User: The target is a PepSY domain-containing protein from unclassified Caldilineaceae.

Target sequence: MDGLQAVVTAKKQALKYFSDEGIRRLGLEELRYDENKNRWHVTLNFDLYLEDMDIFEAQPRKTKNIIVNDENGELVAIEDGTLK

Starting antibody Fv, with its heavy (H:) and light (L:) chains each numbered sequentially: VH: DVQLQESGPSLVKPSQTLSLTCSVTGDSITSNPWSWIRKFPGNRLEYMGFVSPKGNAFYNPSLKSRISITRDTSKNQYYLDLNSVTTEDTATYYCANGLLSYWGQGTLVTVSA VL: DIVLTQSPATLSVTPGNSVSLSCRASQSIDMILHWYQQKSHESPRLLIKYAFIRESGIPSRFSGSGSGTDFTLSINSVETEDFGMYFCQQSPTILKTFGGGTKLEIK

Computed backbone of the complex, before any changes:
């Protein structure tokens, strides 16, 4: 798959796994290819609607690293995209 | 399972306040946001607003200062008050959860002299 | 405001045929669009969330597609219980908005 296809695939995976919490403002932060494992690393950021219900308080955006297989587009992993 | 049930008057006179109650079972009203939506004659849907888990409210700007959404956590109920109604506020009113995946049955409110 | 325009306003179909319902957004909403069915005397029922994710309990003849501004709800082999109103809904921030609806009726 190419990079645009990888981004669309990763967005669909994030929507599947977080749909019950409600995703808003889904964006691409970083795109990286791992040639050794033939995997795309797609870093997405977004708001979770149910966590971010008080519009008067600043809430950190979520950042997730979505790892997908280059050949078949299957989900390999969802990782925290930031370290705390 | 979550269930929602609207209650209140079916007839309100112009210039009065429309007041509705949503009774929630199967979940605490403090664990989710809870919404009000209305459907006008002619099948137009309008999102009215919600009350948050912390008790804060968000309102559709089109309704501005006419709307109030409040709650009573001890009764597991939340409320809609719509002030200064006109015949244009005639609609079926629904309560629903924050993601609009659970809806009440709806209650028709007619505003008529 | 983001405006959702649904077309056609009314769609007449013979049971067993397939149909597609259109929802167009006035600006990009990525994949954050949801589809609802409302039959007479019933409340709205969530069918599809995030353009393509079928809600639990929804028959597989319902599917959704699209991204950006153009979205489609497809019903493969329409059944008699499928007649009613269909609405799209989106949420660019916390304010939710609905399309004007498509009435699906028997031909």
């Amino acid at each position: 798959m190419d990079g645009l296809q990888a981004v669309v695939t990763a967005k669909k995976q994030a929507l599947k796994y977080f749909s019950d919490e409600g995703i808003r403002r889904l964006g691409l932060e970083e795109l990286r290819y791992d040639e050794n494992k033939n995997r795309w690393h797609v870093t997405l950021n977004f708001d979770l609607y149910l966590e971010d219900m008080d519009i008067f308080e600043a809430q950190p955006r979520k950042t997730k690293n979505i790892i997908v297989n280059d050949e078949n587009g299957e989900l390999v992993a969802i990782e925290d995209g930031t370290l705390k | 399972d979550v269930q929602l049930q609207e209650s209140g008057p079916s007839l309100v006179k112009p210039s009065q306040t429309l007041s509705l109650t949503c009774s929630v079972t199967g979940d605490s009203i403090t664990s989710n946001p809870w919404s009000w939506i209305r459907k006008f004659p002619g099948n137009r849907l309008e999102y009215m607003g919600f009350v948050s888990p912390k008790g804060n409210a968000f309102y559709n700007p089109s309704l501005k200062s006419r709307i109030s959404i409040t709650r009573d956590t001890s009764k597991n109920q939340y409320y809609l008050d719509l002030n200064s109604v006109t015949t244009e506020d005639t609609a079926t009113y629904y309560c629903a959860n924050g993601l609009l995946s659970y809806w009440g049955q709806g209650t028709l409110v007619t505003v008529s002299a | 405001d983001i405006v959702l325009t649904q077309s056609p306003a009314t769609l007449s179909v013979t049971p067993g045929n397939s149909v597609s319902l259109s929802c167009r957004a006035s600006q990009s909403i990525d994949m954050i669009l949801h589809w609802y069915q409302q039959k007479s005397h019933e409340s709205p029922r969530l069918l599809i969330k995030y353009a393509f994710i079928r809600e639990s309990g929804i028959p597989s003849r319902f599917s959704g597609s699209g991204s950006g501004t153009d979205f489609t709800l497809s019903i493969n082999s329409v059944e008699t219980e499928d007649f009613g109103m269909y609405f799209c809904q989106q949420s660019p921030t916390i304010l939710k908005t609905f399309g004007g609806g498509t009435k699906l009726e028997i031909k």

Reply: All structures here are computed, and the effect of each substitution is inferred from those predictions rather than measured.

User: The first step is L:K96->H in CDR-L3, where the lysine rests against target Y49. Could it boost affinity?

Reply: No, predicted binding stays level, so the starting design remains the baseline. Histidine only grazes Y49, and H:L99 loses contact with target D20. The lysine's packing seems to contribute little.

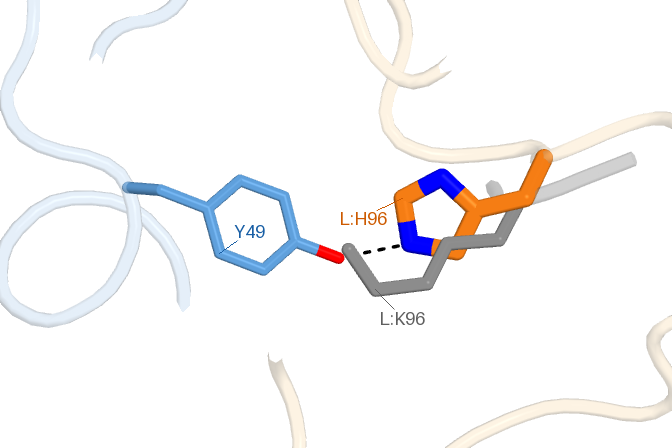
L:K96->H beside target Y49, with the old side chain gray, the new one orange and the target blue. Dashes in these pictures mark polar contacts in a single prediction; a bond that most other predictions lack is treated as absent in the text.

User: H:G98 in CDR-H3 just brushes target Y49. Would H:G98->R be a setback?

Reply: Yes, predicted binding worsens sharply. Arginine hydrogen-bonds to the target's E21 backbone and lies against Y49, but H:L99 loses Y49, H:P33 loses target L50 and L:Y50 loses target G22. A long, charged side chain probably fits here only by disturbing its neighbors.

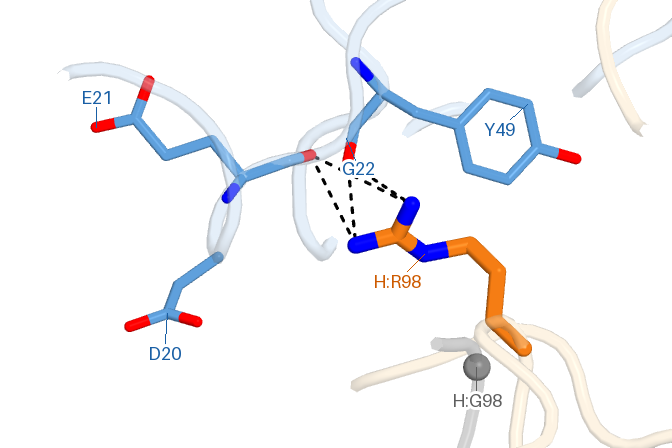
H:G98->R with target D20, E21, G22 and Y49.

User: L:Y50 in CDR-L2 nestles against target L15, S19, G22 and I23, and hydrogen-bonds to the I23 backbone. Before I order L:Y50->R, does it hurt binding?

Reply: Yes, predicted binding suffers badly. The complex can no longer be modelled with confidence, so there are no new contacts to read. A flexible cation is presumably a poor replacement for a flat ring that covers this uncharged patch and positions a hydroxyl against the backbone.

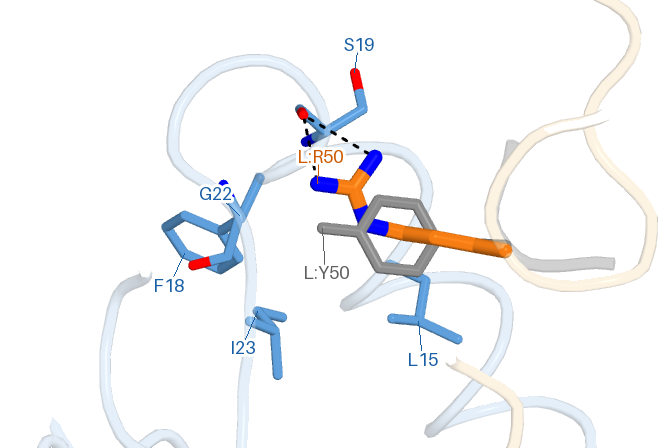
L:Y50->R with target L15, F18, S19, G22 and I23.

User: L:D30 in CDR-L1 forms a salt bridge with target K11. Should I expect L:D30->L to leave binding intact, or change it?

Reply: Expect a large change for the worse, with no reliable binding arrangement emerging. Leucine cannot pair with the charge on K11, which suggests that the salt bridge helps locate the light chain on this helix.

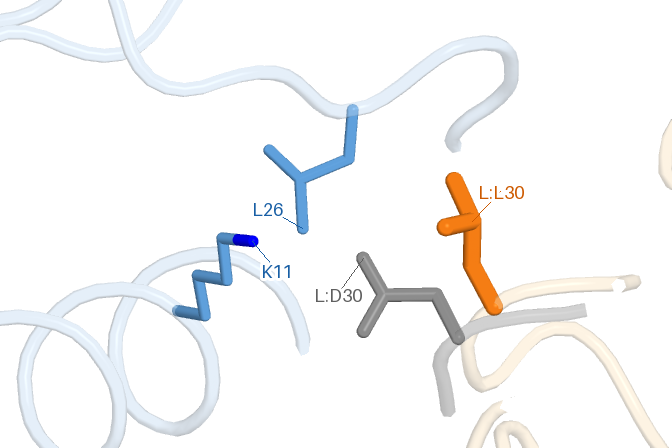
L:D30->L with target K11 and L26.

User: H:K54 in CDR-H2 pairs with target E57. Does H:K54->F cost us anything?

Reply: Yes, much of the predicted binding is lost. Phenylalanine gives up the salt bridge and leans on target D54, while L:Y50 slips off target G22. This acidic stretch of the target probably suits a positive side chain better than a hydrophobic ring.

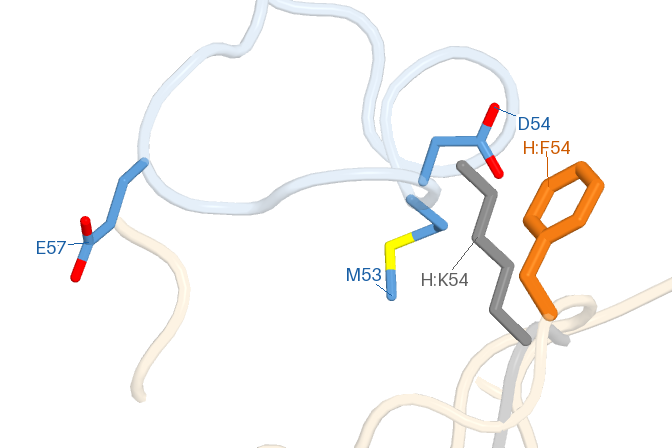
H:K54->F with target M53, D54 and E57.

User: The next step combines H:P33->K, H:P53->K, L:I94->L and L:K96->H. Both prolines touch target M53, and H:P33 in CDR-H1 also touches L50. L:I94 contacts target Y49 and I55, and L:K96 contacts Y49. Does this variant bind less well than the baseline?

Reply: No, it is predicted to bind better, and it becomes the baseline. H:K33 lies against target Y49 and hydrogen-bonds to its backbone, and H:K53 does the same with target L50. L:L94 sits against target R24 and Y49, L:H96 meets Y49, and L:P92 gains a backbone hydrogen bond to R24. H:K54 loses its bridge to E57, so that particular pairing appears dispensable.

Unlike proline, lysine can donate hydrogen bonds to a loop's exposed carbonyls, and its charge should suit the acidic surroundings. Still, no single substitution can take the credit, and L:K96->H was neutral alone.

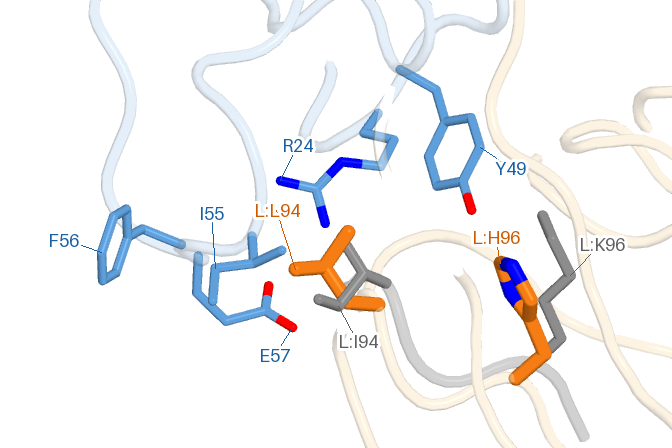
L:I94->L and L:K96->H with target R24, Y49, I55, F56 and E57.

User: Now take H:N32->I, L:Y50->P, L:L94->D and L:L95->F together. H:N32 skims target L50, L:Y50 holds target L15, S19, G22 and the I23 backbone, L:L94 touches target R24 and Y49, and L:L95 has no lasting contact. Could this set strengthen binding?

Reply: No, it is predicted to reduce binding. H:I32 settles against target L50, and L:D94 makes a salt bridge with R24 and a backbone hydrogen bond to Y49, while L:F95 finds no steady partner. But L:P50 hardly reaches target L15, and its neighbors L:F52 and L:I53 lose helix contacts. Removing the tyrosine is a plausible cause, given the result with arginine, though this step does not isolate it.

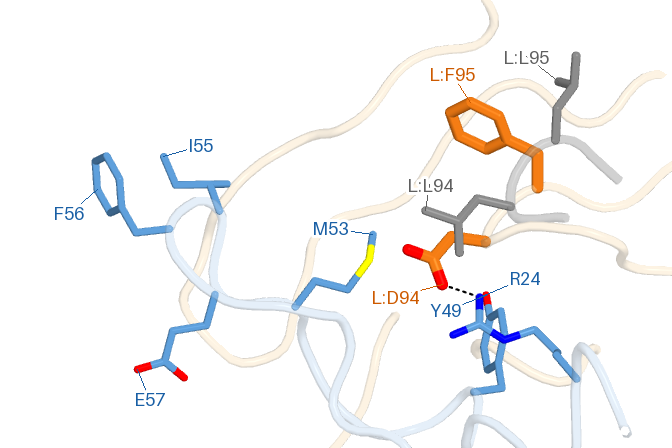
L:L94->D and L:L95->F with target R24, Y49, M53, I55, F56 and E57.

User: L:T93 in CDR-L3 makes only glancing contact with target R24. Would L:T93->D move us backward?

Reply: No, the prediction moves forward, and this substitution joins the baseline. Aspartate forms a salt bridge with R24. The gain probably comes from giving that arginine a charged partner while leaving the surrounding contacts in place.

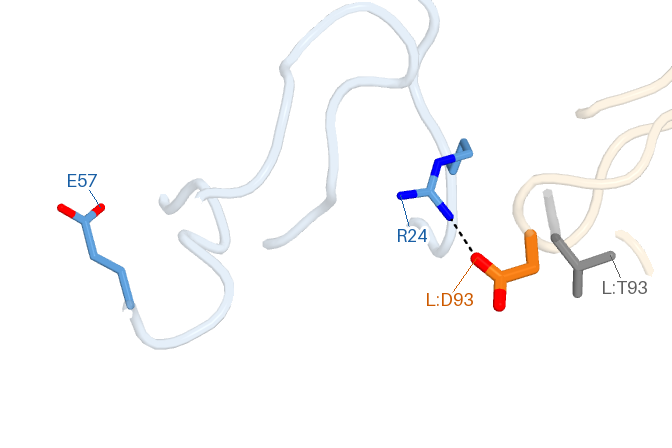
L:T93->D with target R24 and E57.

User: Consider H:F50->Y, L:M31->S, L:F52->S and L:P92->G. H:F50 touches target Y49, L:M31 covers target K11, K12 and L15, L:F52 lies on target K12 and K16, and L:P92 grazes target R24 and R25. Before this goes on the order sheet, does it hurt binding?

Reply: Yes, predicted binding drops steeply, and the binder has no dependable placement. The serines remove hydrophobic bulk that covered L15 and the carbon stems of the helix lysines. That could explain the loss, but the added hydroxyl at H:50 or a looser CDR-L3 could also contribute.

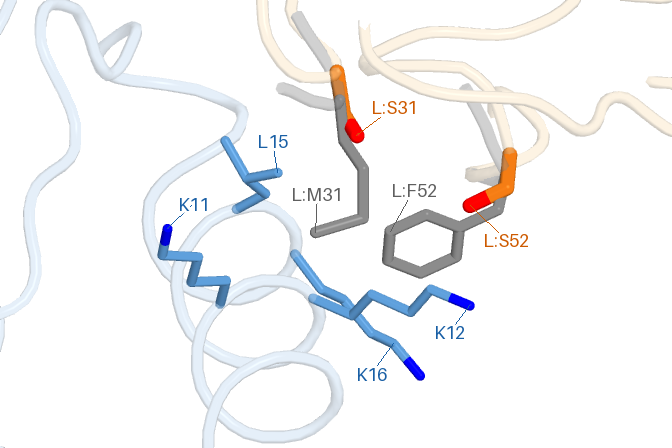
L:M31->S and L:F52->S with target K11, K12, L15 and K16.

User: H:K54 now rests on target D52 and shares a backbone hydrogen bond with it. Will H:K54->R leave binding intact, or change it?

Reply: It should leave predicted binding intact, and the baseline keeps lysine. Arginine preserves both contacts and adds a salt bridge to D52. Either cation seems to serve, and the extra bridge brings no evident benefit.

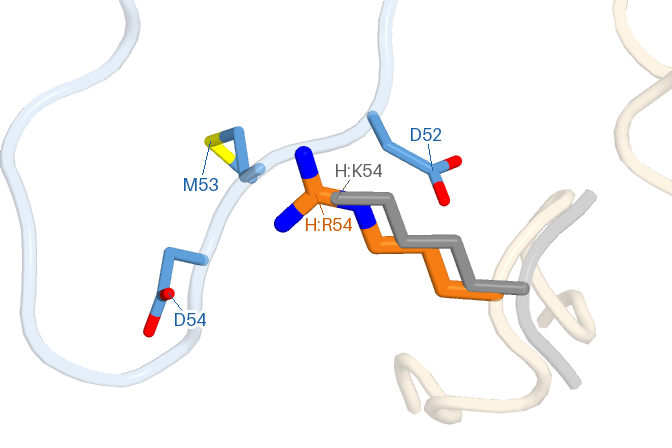
H:K54->R with target D52, M53 and D54.

User: In this baseline, H:G98 lightly touches target Y49 and L50. Is there a price for H:G98->K?

Reply: Yes, a heavy loss of predicted binding. Lysine scarcely contacts Y49. L:S91 gains hydrogen bonds to Y49 and H:K54 reaches target D54, but H:K33 loses its packing on Y49, and H:S52 and H:K53 lose hydrogen bonds to target D52. As with arginine, a long cation in place of glycine seems to unsettle the heavy chain's fit.

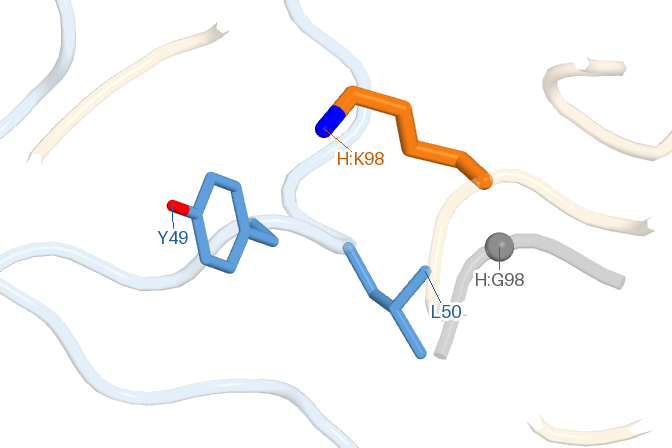
H:G98->K with target Y49 and L50.

User: L:L94 lies against target Y49 and makes a backbone hydrogen bond to it. Does the L:L94->P variant bind less well than the baseline?

Reply: Yes, it is modelled as binding less well. Proline keeps the hydrogen bond but loses the packing, and H:S52, H:K53 and H:K54 all lose hydrogen bonds to target D52. Leucine's reach may help hold this target loop where the heavy chain can engage it.

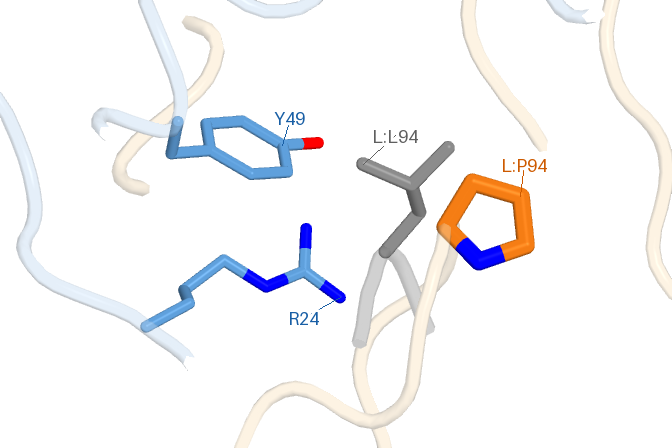
L:L94->P with target R24 and Y49.

User: H:K33 runs along target Y49 and hydrogen-bonds to its backbone. Could H:K33->S raise affinity?

Reply: No, predicted affinity falls. Serine touches target M53 instead, and H:S52 and H:K53 lose their hold on target D52. Serine is probably too short to reach the Y49 backbone, which supports a real role for this lysine in the baseline.

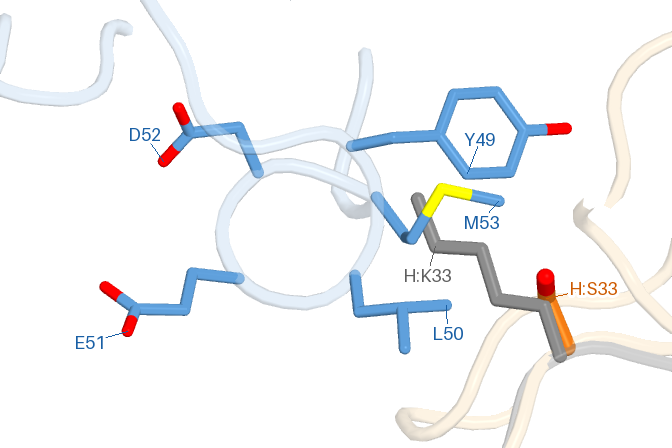
H:K33->S with target Y49, L50, E51, D52 and M53.

User: L:P92 sits at the edge of contact with target R24 and R25. Would L:P92->D be a step backward?

Reply: No, it is a predicted step forward and enters the baseline. Aspartate makes a backbone hydrogen bond to R24 and bonds to the R25 backbone, while L:I32 gains contact with target I23. H:S52 loses its hydrogen bond to target D52, L:L94 loses its own to Y49, and H:L99 leaves G22. The trade likely pays because an acidic hydrogen-bond acceptor suits this positively charged loop, although no salt bridge forms at L:92.

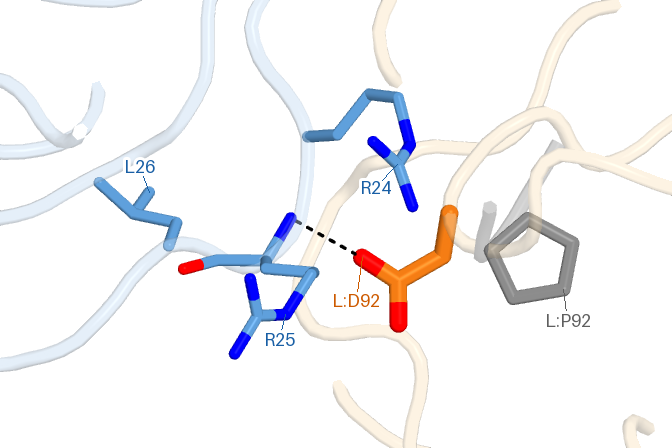
L:P92->D with target R24, R25 and L26.

User: L:H96 now both touches and hydrogen-bonds to target Y49. Before I order L:H96->A, will binding suffer?

Reply: No, it is essentially neutral in the predictions, and histidine stays in the baseline. Alanine makes no persistent contact with the target. Together with the level result for lysine versus histidine, this suggests that L:96 contributes little, however useful its contacts look.

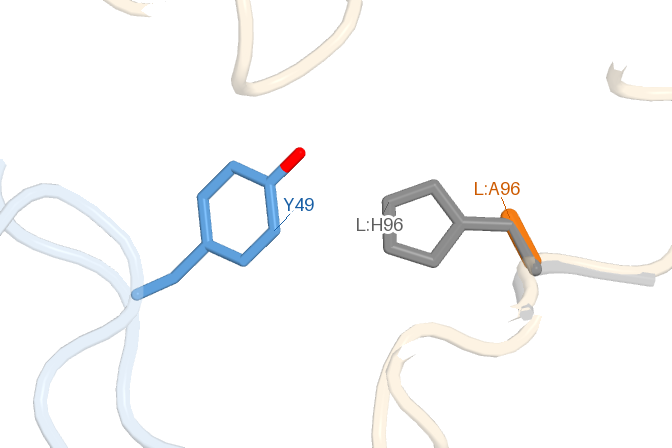
L:H96->A with target Y49.

User: In the current baseline, H:K54 simply leans on target D52. Should I expect H:K54->R to preserve binding here, or change it?

Reply: Expect it to preserve binding, so lysine stays. Arginine makes a backbone hydrogen bond to D52, without a salt bridge this time, and H:L99 loses contact with target Y49. The two cations again appear interchangeable.

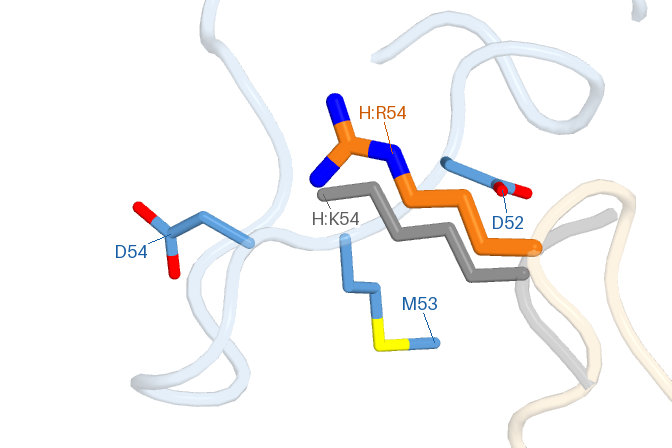
H:K54->R with target D52, M53 and D54.

User: L:D30 now touches target K11 and L26 while keeping its salt bridge to K11. Does L:D30->L cost anything in this baseline?

Reply: Yes, predicted binding is weaker, though the drop is smaller than it was in the starting design. Leucine still touches both residues, but the salt bridge is gone, H:L99 loses target Y49 and L:I32 loses target I23. Packing apparently cannot replace the charge pair, although the contacts acquired since the start may cushion its loss.

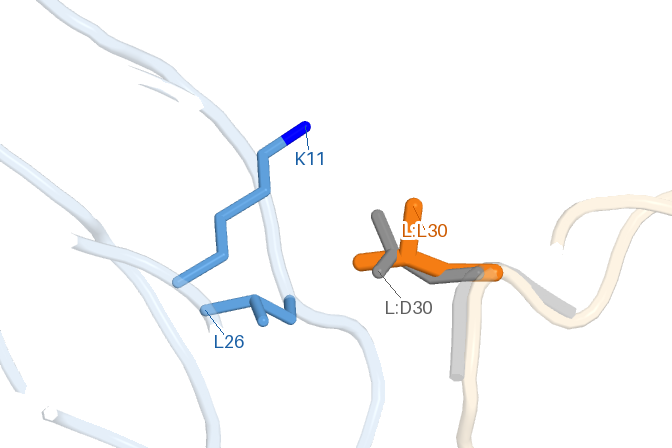
L:D30->L with target K11 and L26.

User: Which design is best overall?

Reply: The current baseline, which carries H:P33->K, H:P53->K, L:P92->D, L:T93->D, L:I94->L and L:K96->H. It is predicted to bind far better than the starting design, with a confidently modelled interface.

Its sequence is: VH: DVQLQESGPSLVKPSQTLSLTCSVTGDSITSNKWSWIRKFPGNRLEYMGFVSKKGNAFYNPSLKSRISITRDTSKNQYYLDLNSVTTEDTATYYCANGLLSYWGQGTLVTVSA VL: DIVLTQSPATLSVTPGNSVSLSCRASQSIDMILHWYQQKSHESPRLLIKYAFIRESGIPSRFSGSGSGTDFTLSINSVETEDFGMYFCQQSDDLLHTFGGGTKLEIK

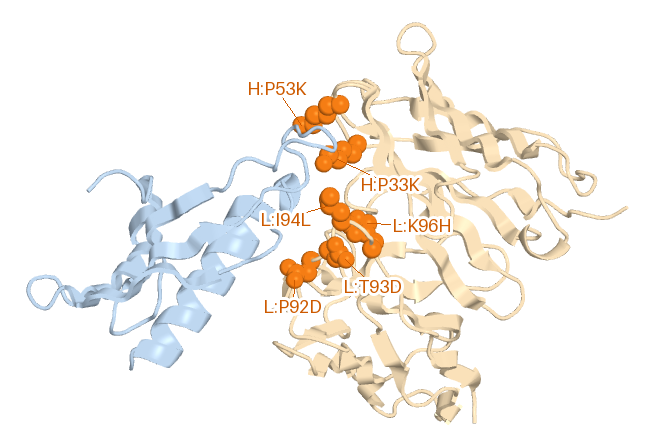
The whole final complex, with the target pale blue, the binder pale orange and side chains that differ from the start as orange spheres.

User: What does this target want from a binder?

Reply: Along the target helix from K11 to S19 and the loop just after it, the predictions favor an acid at L:30 facing K11 and tyrosine at L:50 bonding to the I23 backbone. Hydrophobic side chains at L:31, L:52 and L:53 cover the helix, and L:K49 pairs with target D20, though none of these was varied alone.

Near target R24 and R25, they favor aspartates at L:92 and L:93. Each helped separately, although the L:D93 salt bridge is not among the final model's steady contacts.

Around target Y49 to D52, they favor lysine at H:33 reaching the backbone, leucine at L:94 against Y49, and either lysine or arginine at H:54. H:K53, H:F50 and H:L99 complete this patch, with their individual contributions untested, while L:96 tolerates lysine, histidine or alanine.

The predictions argue against long cations in place of H:G98, replacing L:Y50, leucine at L:30, phenylalanine at H:54, serine at H:33 and proline at L:94. They favor matching each patch's charge while preserving the packing next to it.